The surface covered by this nanobody lay on a bacterial lipocalin/cytosolic fatty-acid binding domain-containing protein. It combined a loop rich in aromatic side chains with a short helical segment and an adjoining stretch of β-strands, forming a largely hydrophobic patch with polar edges. Every structure and effect described here was computed, and none rests on a binding measurement.

The target sequence was: MKHIVSLFSILTLASCSTAYLALETVQEFDINKYMGKWYEISRLPNTFEEGLEENTASYRIDDDGTIVVINEGRLINDKTKIKQAKGKAWAPDPKEPGKLKVSFFWPFSGDYWVLKVDTDYTYALVGGPTGEYLWILSRERDIDPVILEELKTYAGKLGFPVKNMISGLAN

The starting nanobody sequence was: EVQLVESGGGLVQAGGSLRLSCAASGSVSGSYIMGWYRQAPGKQRVVVASIPSNGGTFYSNSVKGRFTISRDNAKNTVYLQMNSLKPEDTAVYYCWLFRPYDDEYWGQGTQVTVSS

The two are predicted to dock like this:
Amino acid sequence: MKHIVSLFSILTLASCSTAYLALETVQEFDINKYMGKWYEISRLPNTFEEGLEENTASYRIDDDGTIVVINEGRLINDKTKIKQAKGKAWAPDPKEPGKLKVSFFWPFSGDYWVLKVDTDYTYALVGGPTGEYLWILSRERDIDPVILEELKTYAGKLGFPVKNMISGLAN
Amino acid sequence: EVQLVESGGGLVQAGGSLRLSCAASGSVSGSYIMGWYRQAPGKQRVVVASIPSNGGTFYSNSVKGRFTISRDNAKNTVYLQMNSLKPEDTAVYYCWLFRPYDDEYWGQGTQVTVSS
Repeated sequence: MKHIVSLFSILTLASCSTAYLALETVQEFDINKYMGKWYEISRLPNTFEEGLEENTASYRIDDDGTIVVINEGRLINDKTKIKQAKGKAWAPDPKEPGKLKVSFFWPFSGDYWVLKVDTDYTYALVGGPTGEYLWILSRERDIDPVILEELKTYAGKLGFPVKNMISGLAN
Repeated sequence: EVQLVESGGGLVQAGGSLRLSCAASGSVSGSYIMGWYRQAPGKQRVVVASIPSNGGTFYSNSVKGRFTISRDNAKNTVYLQMNSLKPEDTAVYYCWLFRPYDDEYWGQGTQVTVSS
């Protein structure tokens, strides 16, 4: 019994090298048009937004060229409380303008990949390369249901688990 | 609310080792970063090491190669193994936790004293 445990411990130390989705991001992307307020129409579940609803993201270019990120959400269990998270975003490769990084605490960052945005910058599909994160954003608190379905279908073809998506809107 | 409780500080001779622990309790669900800051007498509090719940680590240049941060997510506990200690490491060491929507939480601090 004493010599059986070693093999199990080795398996738990395996790297977090998960399968990456073969994603393309928007090739023409005007960061200035992307700035301003976005409403979260739908998302995959994630631990950052647990217990929050009516989420928004606001983006503004700072004097040094970085993007100020302000995310807000309302506590589901206390409708009087709004929570806010402040961060920074940037595009580390100017040849890949749709591949941003977002950081809420230096030096750690996450991937923010713009997968679709319409010509008028009224809706966007944003996700990460491992399929764990996905958002559908709109300039309004709603979105054309046909567009919503098209975005979910597109994300599903890319490999995102879209059946797990939840509404960002208040019930 | 989150509460942070440090342990493991003390007096040690130069070249020695200490292991700090910090247990987080209360509303500690979700993704969060834990870590250690230190404040030497008359100096500002500075980062020592930090570790997000999903892997990765950060070390200040002054402790790289000597200190190792690790965490046990099941216990919501972070550890700092401090080896090859120097008198310059003498400080109050503060446990710290960060979540984007909740900002920062701090422990009470634990004294580490390294004698020459």

Residues were numbered sequentially along each chain, without an antibody numbering scheme. At the outset, the binder's CDR1 met target Thr47 and Phe48, CDR2 lay along target Trp106, Pro107 and Phe108, and CDR3 reached from target Phe104 and Phe105 across to the strands around Lys83. Each candidate carried swaps in the binder and was compared with the incumbent, the best design up to that point.

The candidate I51W/D102W ranked far worse than the starting design. Binder Ile51 in CDR2 had only grazed target Phe108, whereas Asp102 in CDR3 had formed a salt bridge with target Lys83. With tryptophan at both positions, no reliable complex emerged. Loss of the charge pair and added bulk were both plausible causes.

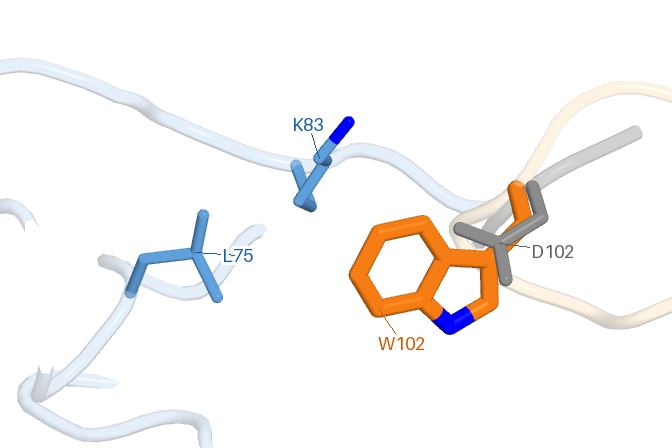
The D102W swap is shown with target Leu75 and Lys83, with the old side chain gray, the new one orange and target residues blue. The close-ups each come from a single predicted structure, whose polar contacts are dashed; the discussion ignores those that don't recur across predictions.

With G30L/S31N/S50F, predicted affinity was higher. In CDR1, Leu30 made no lasting contact where glycine had brushed target Thr47 and Glu50, while Asn31 kept serine's hydrogen bond to Thr47 and its contact with Phe48, and also packed against Thr47. In CDR2, Ser50 had reached only target Phe108, but Phe50 engaged Phe105 as well, although binder Phe58 lost touch with Phe108. A ring placed among the target's rings may have buried more nonpolar surface, but the credit belonged to the swaps jointly. This candidate became the incumbent.

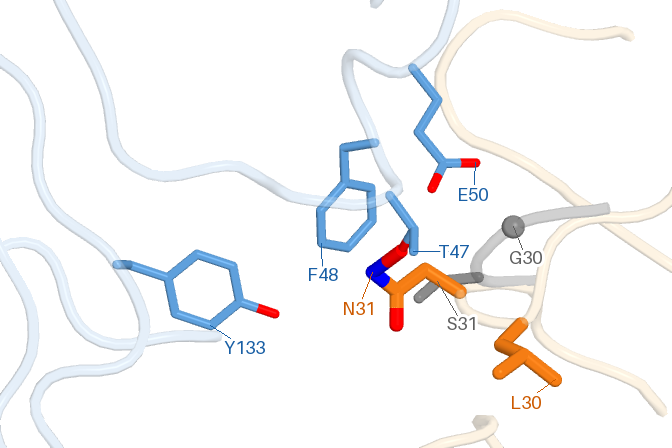
S31N and G30L are shown with target Thr47, Phe48, Glu50 and Tyr133.

The calculation strongly disfavored I33F/F58Y/D102R and could not place the binder with confidence. In the incumbent, Ile33 of CDR1 rested against target Phe105 and Phe108, and Phe58 of CDR2 against target Trp106 and Pro107. Larger side chains might have crowded these contacts, and Arg102 would have set a positive charge near target Lys83, where aspartate had supplied a complementary one.

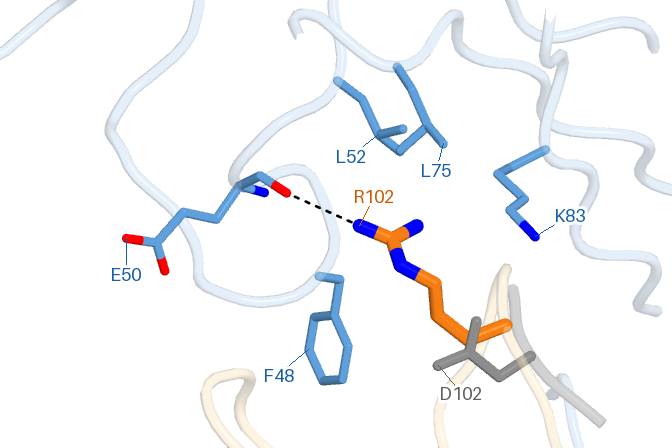
D102R is shown with target residues including Leu52, Leu75 and Lys83.

Predicted binding was much weaker for F58Y/Y101K, which gave no dependable model of the complex. The ring of Tyr101 in CDR3 had spread across target Phe48, Leu52, Asn71, Lys83, Gln84 and Ala85. A flexible lysine would probably have covered that surface poorly while bringing like charge toward Lys83. The hydroxyl added at binder position 58 could also have contributed.

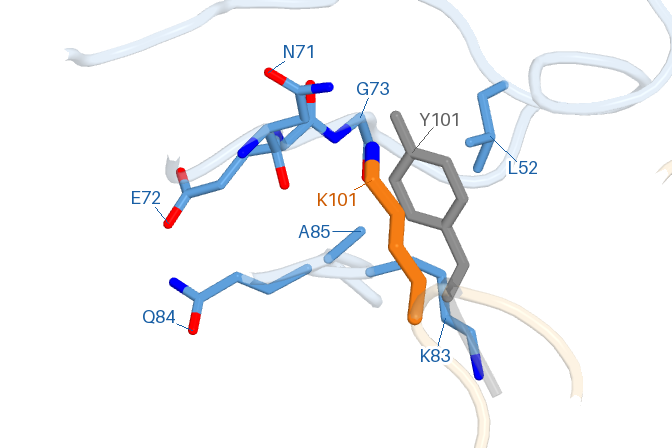
Y101K, laid onto the earlier design's pose, is shown with target residues including Leu52, Asn71, Lys83 and Ala85.

S29F/F58Q/F98Y ranked far worse, and its binding arrangement was left uncertain. Ser29 in CDR1 had scarcely reached target Thr47, but binder Phe58 had lain against target Trp106 and Pro107, and Phe98 in CDR3 against target Phe104 and Phe105. Both phenylalanine swaps brought polar groups to nonpolar contacts, where shedding water may have been costly.

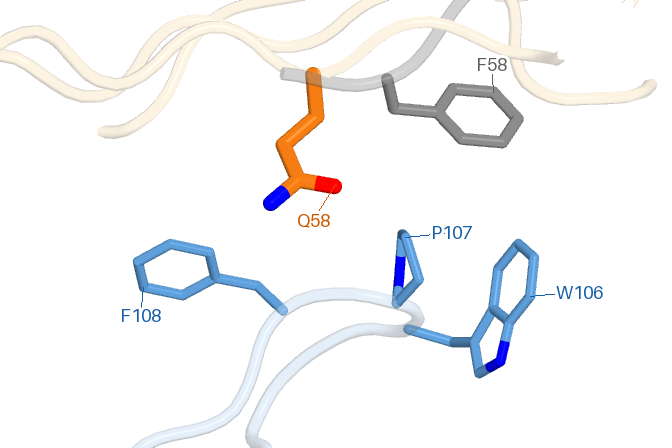
F58Q is shown with target Trp106, Pro107 and Phe108.

S53Y/W96F was favored by the calculation. Position 53 in CDR2 had no persistent target contact as either serine or tyrosine, and Phe96 in CDR3 packed against target Phe105 just as tryptophan had. The smaller ring may have fitted more comfortably, but the unchanged contacts did not explain the gain. Both swaps were carried forward in the new incumbent.

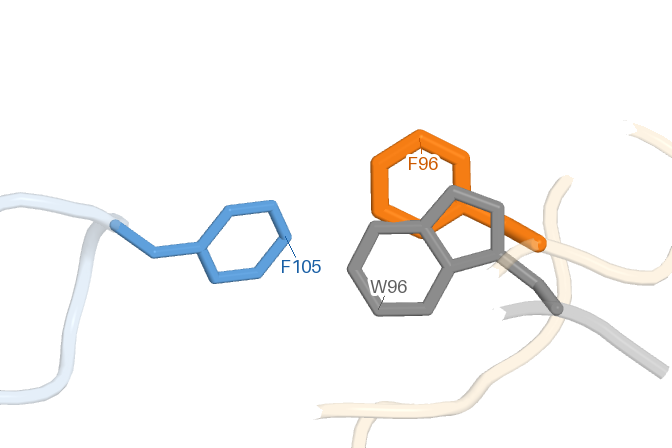
W96F is shown with target Phe105.

For F58V/F96W/P100F, predicted affinity was far lower, with no trustworthy complex to inspect. Valine shortened the binder side chain that had met target Trp106 and Pro107, and Trp96 restored the larger ring beside target Phe105. Pro100 in CDR3 had sat against target Phe48 and Phe104, where a phenylalanine might have been too bulky. These possibilities could not be separated.

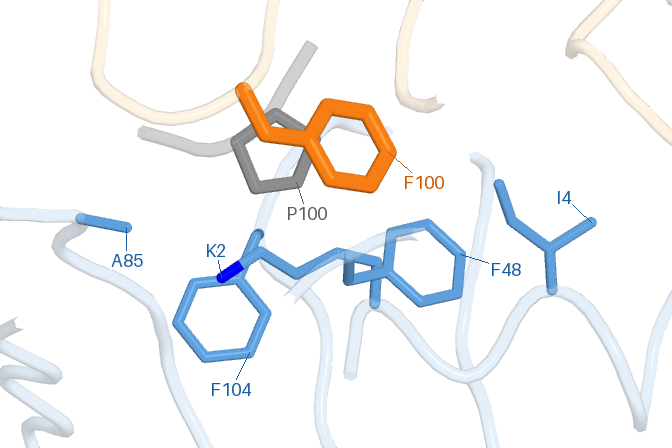
P100F is shown with target residues including Phe48, Ala85 and Phe104.

The pair F58M/D102I ranked far worse and yielded no convincing binding arrangement. Methionine kept binder position 58 hydrophobic but lacked the flat face that phenylalanine had offered to target Trp106 and Pro107. Binder Asp102 made only marginal contact with target Lys83 in this incumbent, so a lost salt bridge was a less persuasive explanation here, although isoleucine did remove the nearby negative charge.

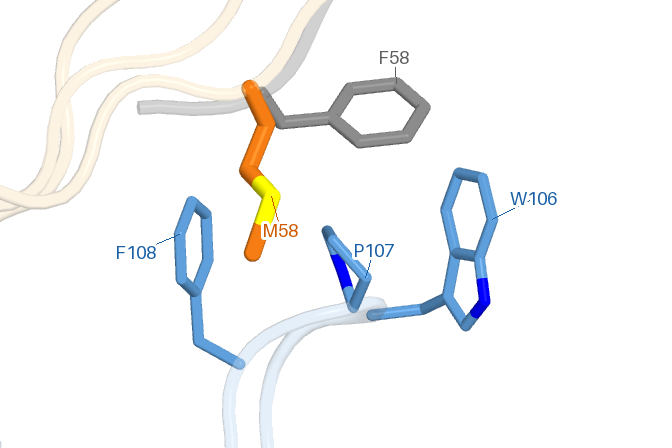
F58M, laid onto the earlier design's pose, is shown with target Trp106, Pro107 and Phe108.

F98I/Y101W was heavily disfavored, and the binder's position could not be established. Binder Phe98 had met target Phe104 and Phe105, while Tyr101 had covered the surface from target Phe48 and Leu52 to the strands, with a backbone hydrogen bond to Lys83. Both replacements retained hydrophobic surface, which suggested that shape mattered at one or both CDR3 positions.

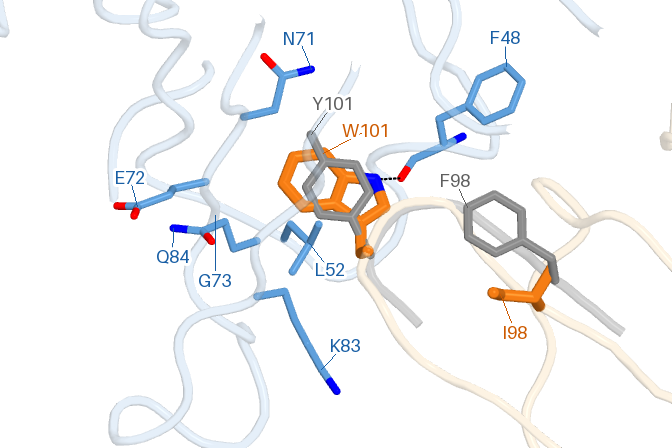
Y101W and F98I are shown with target residues including Phe48, Leu52, Asn71 and Lys83.

Predicted binding was stronger with Y32N/P100I. Position 32 in CDR1 made no steady contact before or after the swap. Binder Ile100 kept proline's contacts with target Phe48 and Phe104 and extended to Ala85, while the binder shifted and its Phe50 gained target Pro107. A branched aliphatic side chain may have filled this hydrophobic space more completely, although an indirect effect of Asn32 remained possible. This candidate took over as the incumbent.

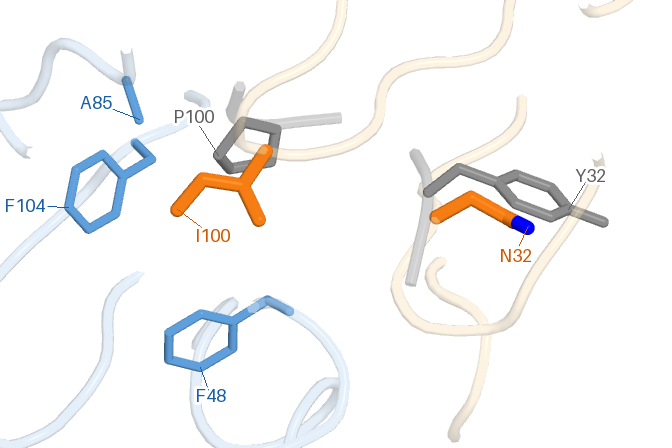
P100I and Y32N are shown with target Phe48, Ala85 and Phe104.

F50S/F58H ranked worse. Binder Ser50 retained target Phe108 but lost Phe105 and Pro107, while His58 kept Trp106 and Pro107 and added Phe108. The binder moved, and its Arg99 formed a hydrogen bond to the backbone of target Thr47. These additions apparently did not offset the smaller, more polar surface of CDR2.

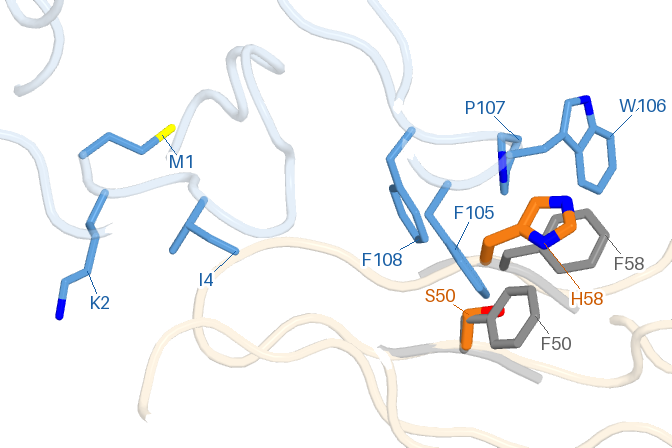
F58H and F50S are shown with target residues including Phe105, Trp106, Pro107 and Phe108.

Predicted affinity was lower for F50S/P52A. Binder Ser50 again gave up target Phe105 and Pro107, whereas Ala52 in CDR2 still met Phe108 as proline had. Binder Arg99 gained the hydrogen bond to the Thr47 backbone, but Asn31 no longer packed against that residue. The recurring loss of contacts pointed toward a role for the ring at position 50, without isolating it.

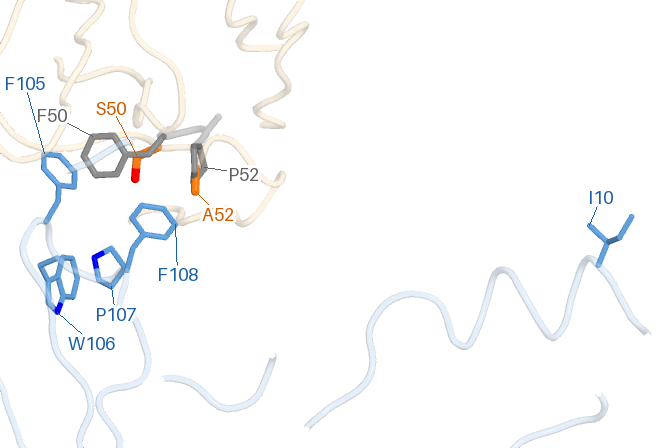
F50S and P52A are shown with target residues including Phe105, Pro107 and Phe108.

F58H/E104M ranked far worse. Binder His58 held target Trp106 and Pro107 and also reached Phe108. In CDR3, Met104 packed against target Phe105, where glutamate had made no lasting contact. The contacts did not account for so large a decline, and they showed that touching more of the target need not improve a prediction.

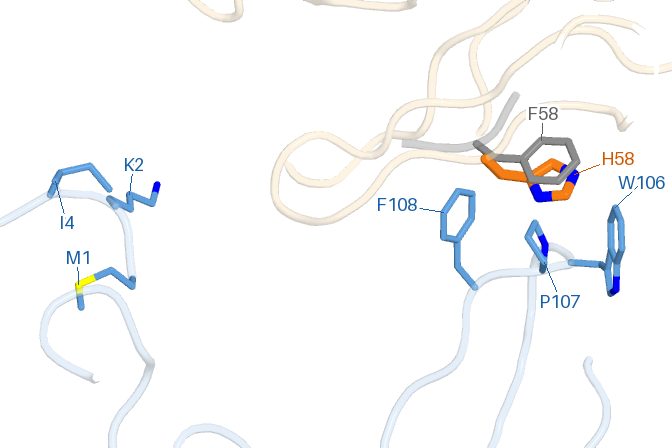
F58H is shown with target residues including Trp106, Pro107 and Phe108.

The calculation disfavored L30R/F50S/P52A. Binder Leu30 had skimmed target Thr47, and Arg30 only brushed Thr47 and Glu50, without forming a salt bridge. As with F50S/P52A, Ser50 lost target Phe105 and Pro107, Ala52 kept Phe108, Arg99 gained its hydrogen bond and Asn31 lost its packing on Thr47. Adding arginine at the rim thus failed to rescue that pair.

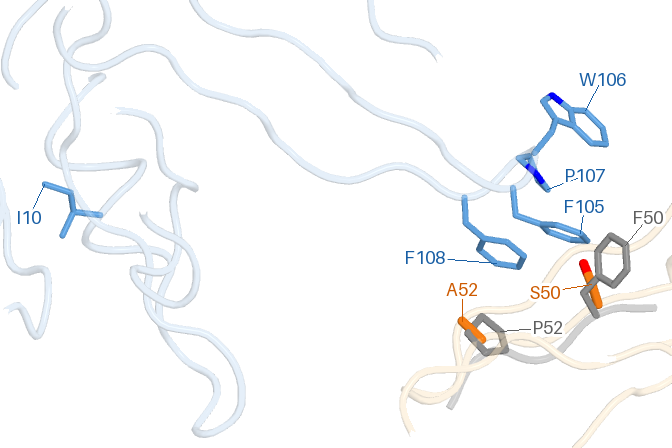
F50S and P52A are shown with target residues including Phe105, Trp106, Pro107 and Phe108.

With G56N/F58H, predicted binding was much weaker. Position 56 in CDR2 stayed clear of the target, but the binder shifted and His58 no longer held target Trp106 or Pro107. Binder Ile33 and Phe50 also lost target Phe105. Glycine permits backbone conformations that most residues resist, so its replacement may have disturbed the loop.

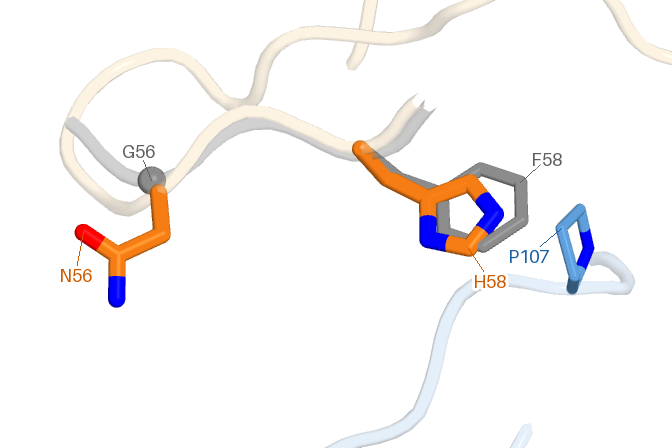
F58H and G56N are shown with target Pro107, with the old binder laid onto the new pose.

F50S/G56N/F58H was strongly disfavored. In a shifted complex, binder Ser50 kept only target Phe108, Asn56 just touched that same residue, and His58 retained Pro107 but lost Trp106. Because F50S/F58H had fallen less far, the comparison implicated G56N in the additional penalty, at least alongside those swaps.

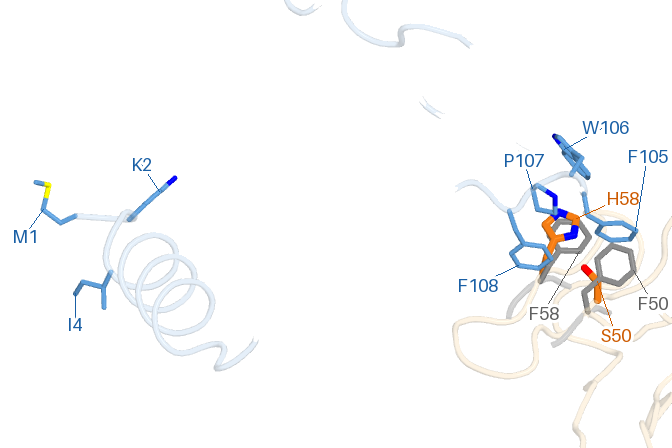
F58H and F50S are shown with target residues including Phe105, Trp106, Pro107 and Phe108.

Predicted affinity was far lower with P52Y/F58N/I100P. Binder Tyr52 met target Met1 in place of Phe108, Asn58 lost the target altogether, and Pro100 kept Phe48 but not Ala85 or Phe104. In the displaced binder, Ile33 and Phe50 lost target Phe105, which binder Glu104 and Trp106 contacted instead, while binder Tyr37 formed a hydrogen bond to the backbone of target Trp106. The rearranged interface seemed a poor substitute for the incumbent's hydrophobic fit.

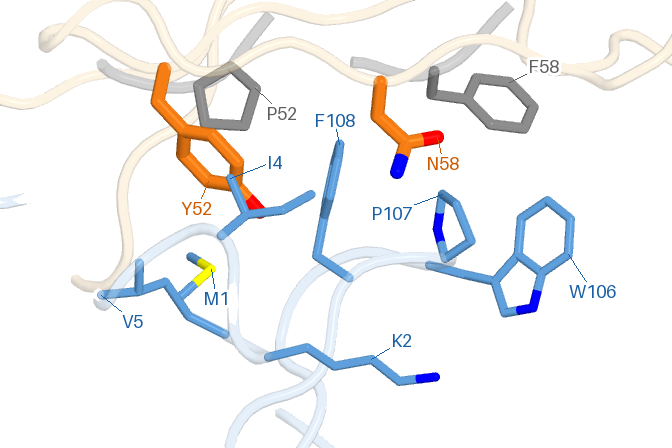
F58N and P52Y are shown with target residues including Met1, Trp106, Pro107 and Phe108.

F58I/F98I/Y101H ranked far worse and produced no credible complex. The isoleucines removed the binder rings that had faced target Trp106 and Pro107 and target Phe104 and Phe105, while histidine offered less area than Tyr101 had spread between target Phe48 and the strands. Aromatic packing was probably compromised, though no single swap could be blamed.

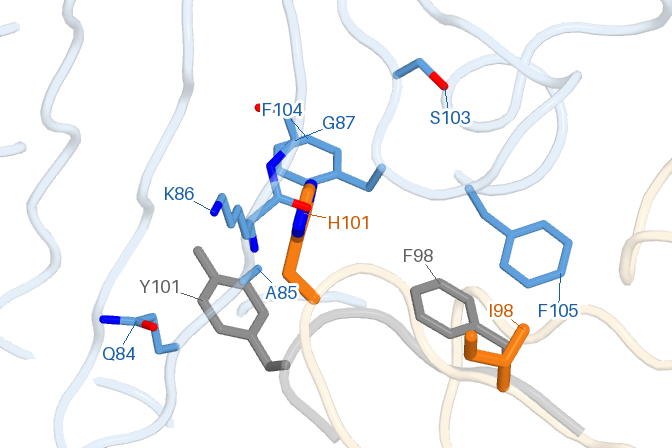
Y101H and F98I, laid onto the earlier design's pose, are shown with target residues including Gln84, Ala85, Phe104 and Phe105.

The best design overall therefore carried G30L/S31N/Y32N/S50F/S53Y/W96F/P100I. It ranked far better than the start, and its interface was predicted with confidence.

Its sequence was: EVQLVESGGGLVQAGGSLRLSCAASGSVSLNNIMGWYRQAPGKQRVVVAFIPYNGGTFYSNSVKGRFTISRDNAKNTVYLQMNSLKPEDTAVYYCFLFRIYDDEYWGQGTQVTVSS

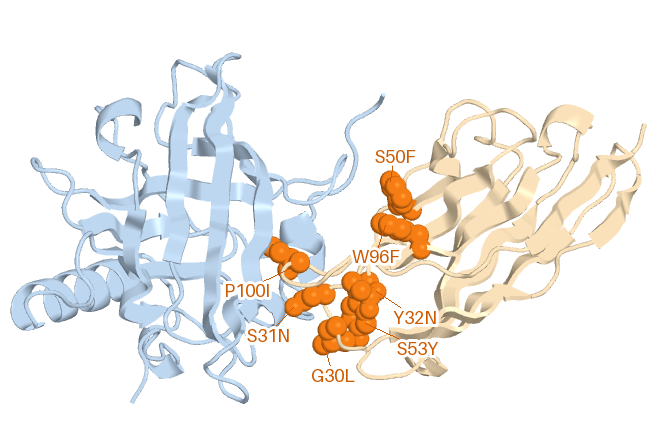
The whole final complex is shown with the target pale blue, the binder pale orange and the side chains that differ from the start as orange spheres.

The predictions favored a closely fitted hydrophobic face against the target's aromatic loop, from Phe104 to Phe108. That face comprised phenylalanines at binder positions 50, 58, 96 and 98, supported by the more compact Ile33 and Pro52. Beside it, the branched Ile100 joined target Phe48, Ala85 and Phe104, and the broad ring of Tyr101 extended over the strands. At the edges, the favored design supplied a hydrogen-bonding side chain, Asn31, for target Thr47 and an acidic one, Asp102, for target Lys83.

The calculation disfavored every candidate that replaced binder Phe58, Phe98, Tyr101 or Asp102, returned Phe50 to serine, or exchanged Gly56 for asparagine. Since swaps always came in groups, these were cautions about positions whose individual contributions remained uncertain. On balance, the predictions favored preserving the aromatic rings and the acid near Lys83, keeping the CDR2 glycine, and avoiding smaller or more polar side chains at the hydrophobic center of the interface.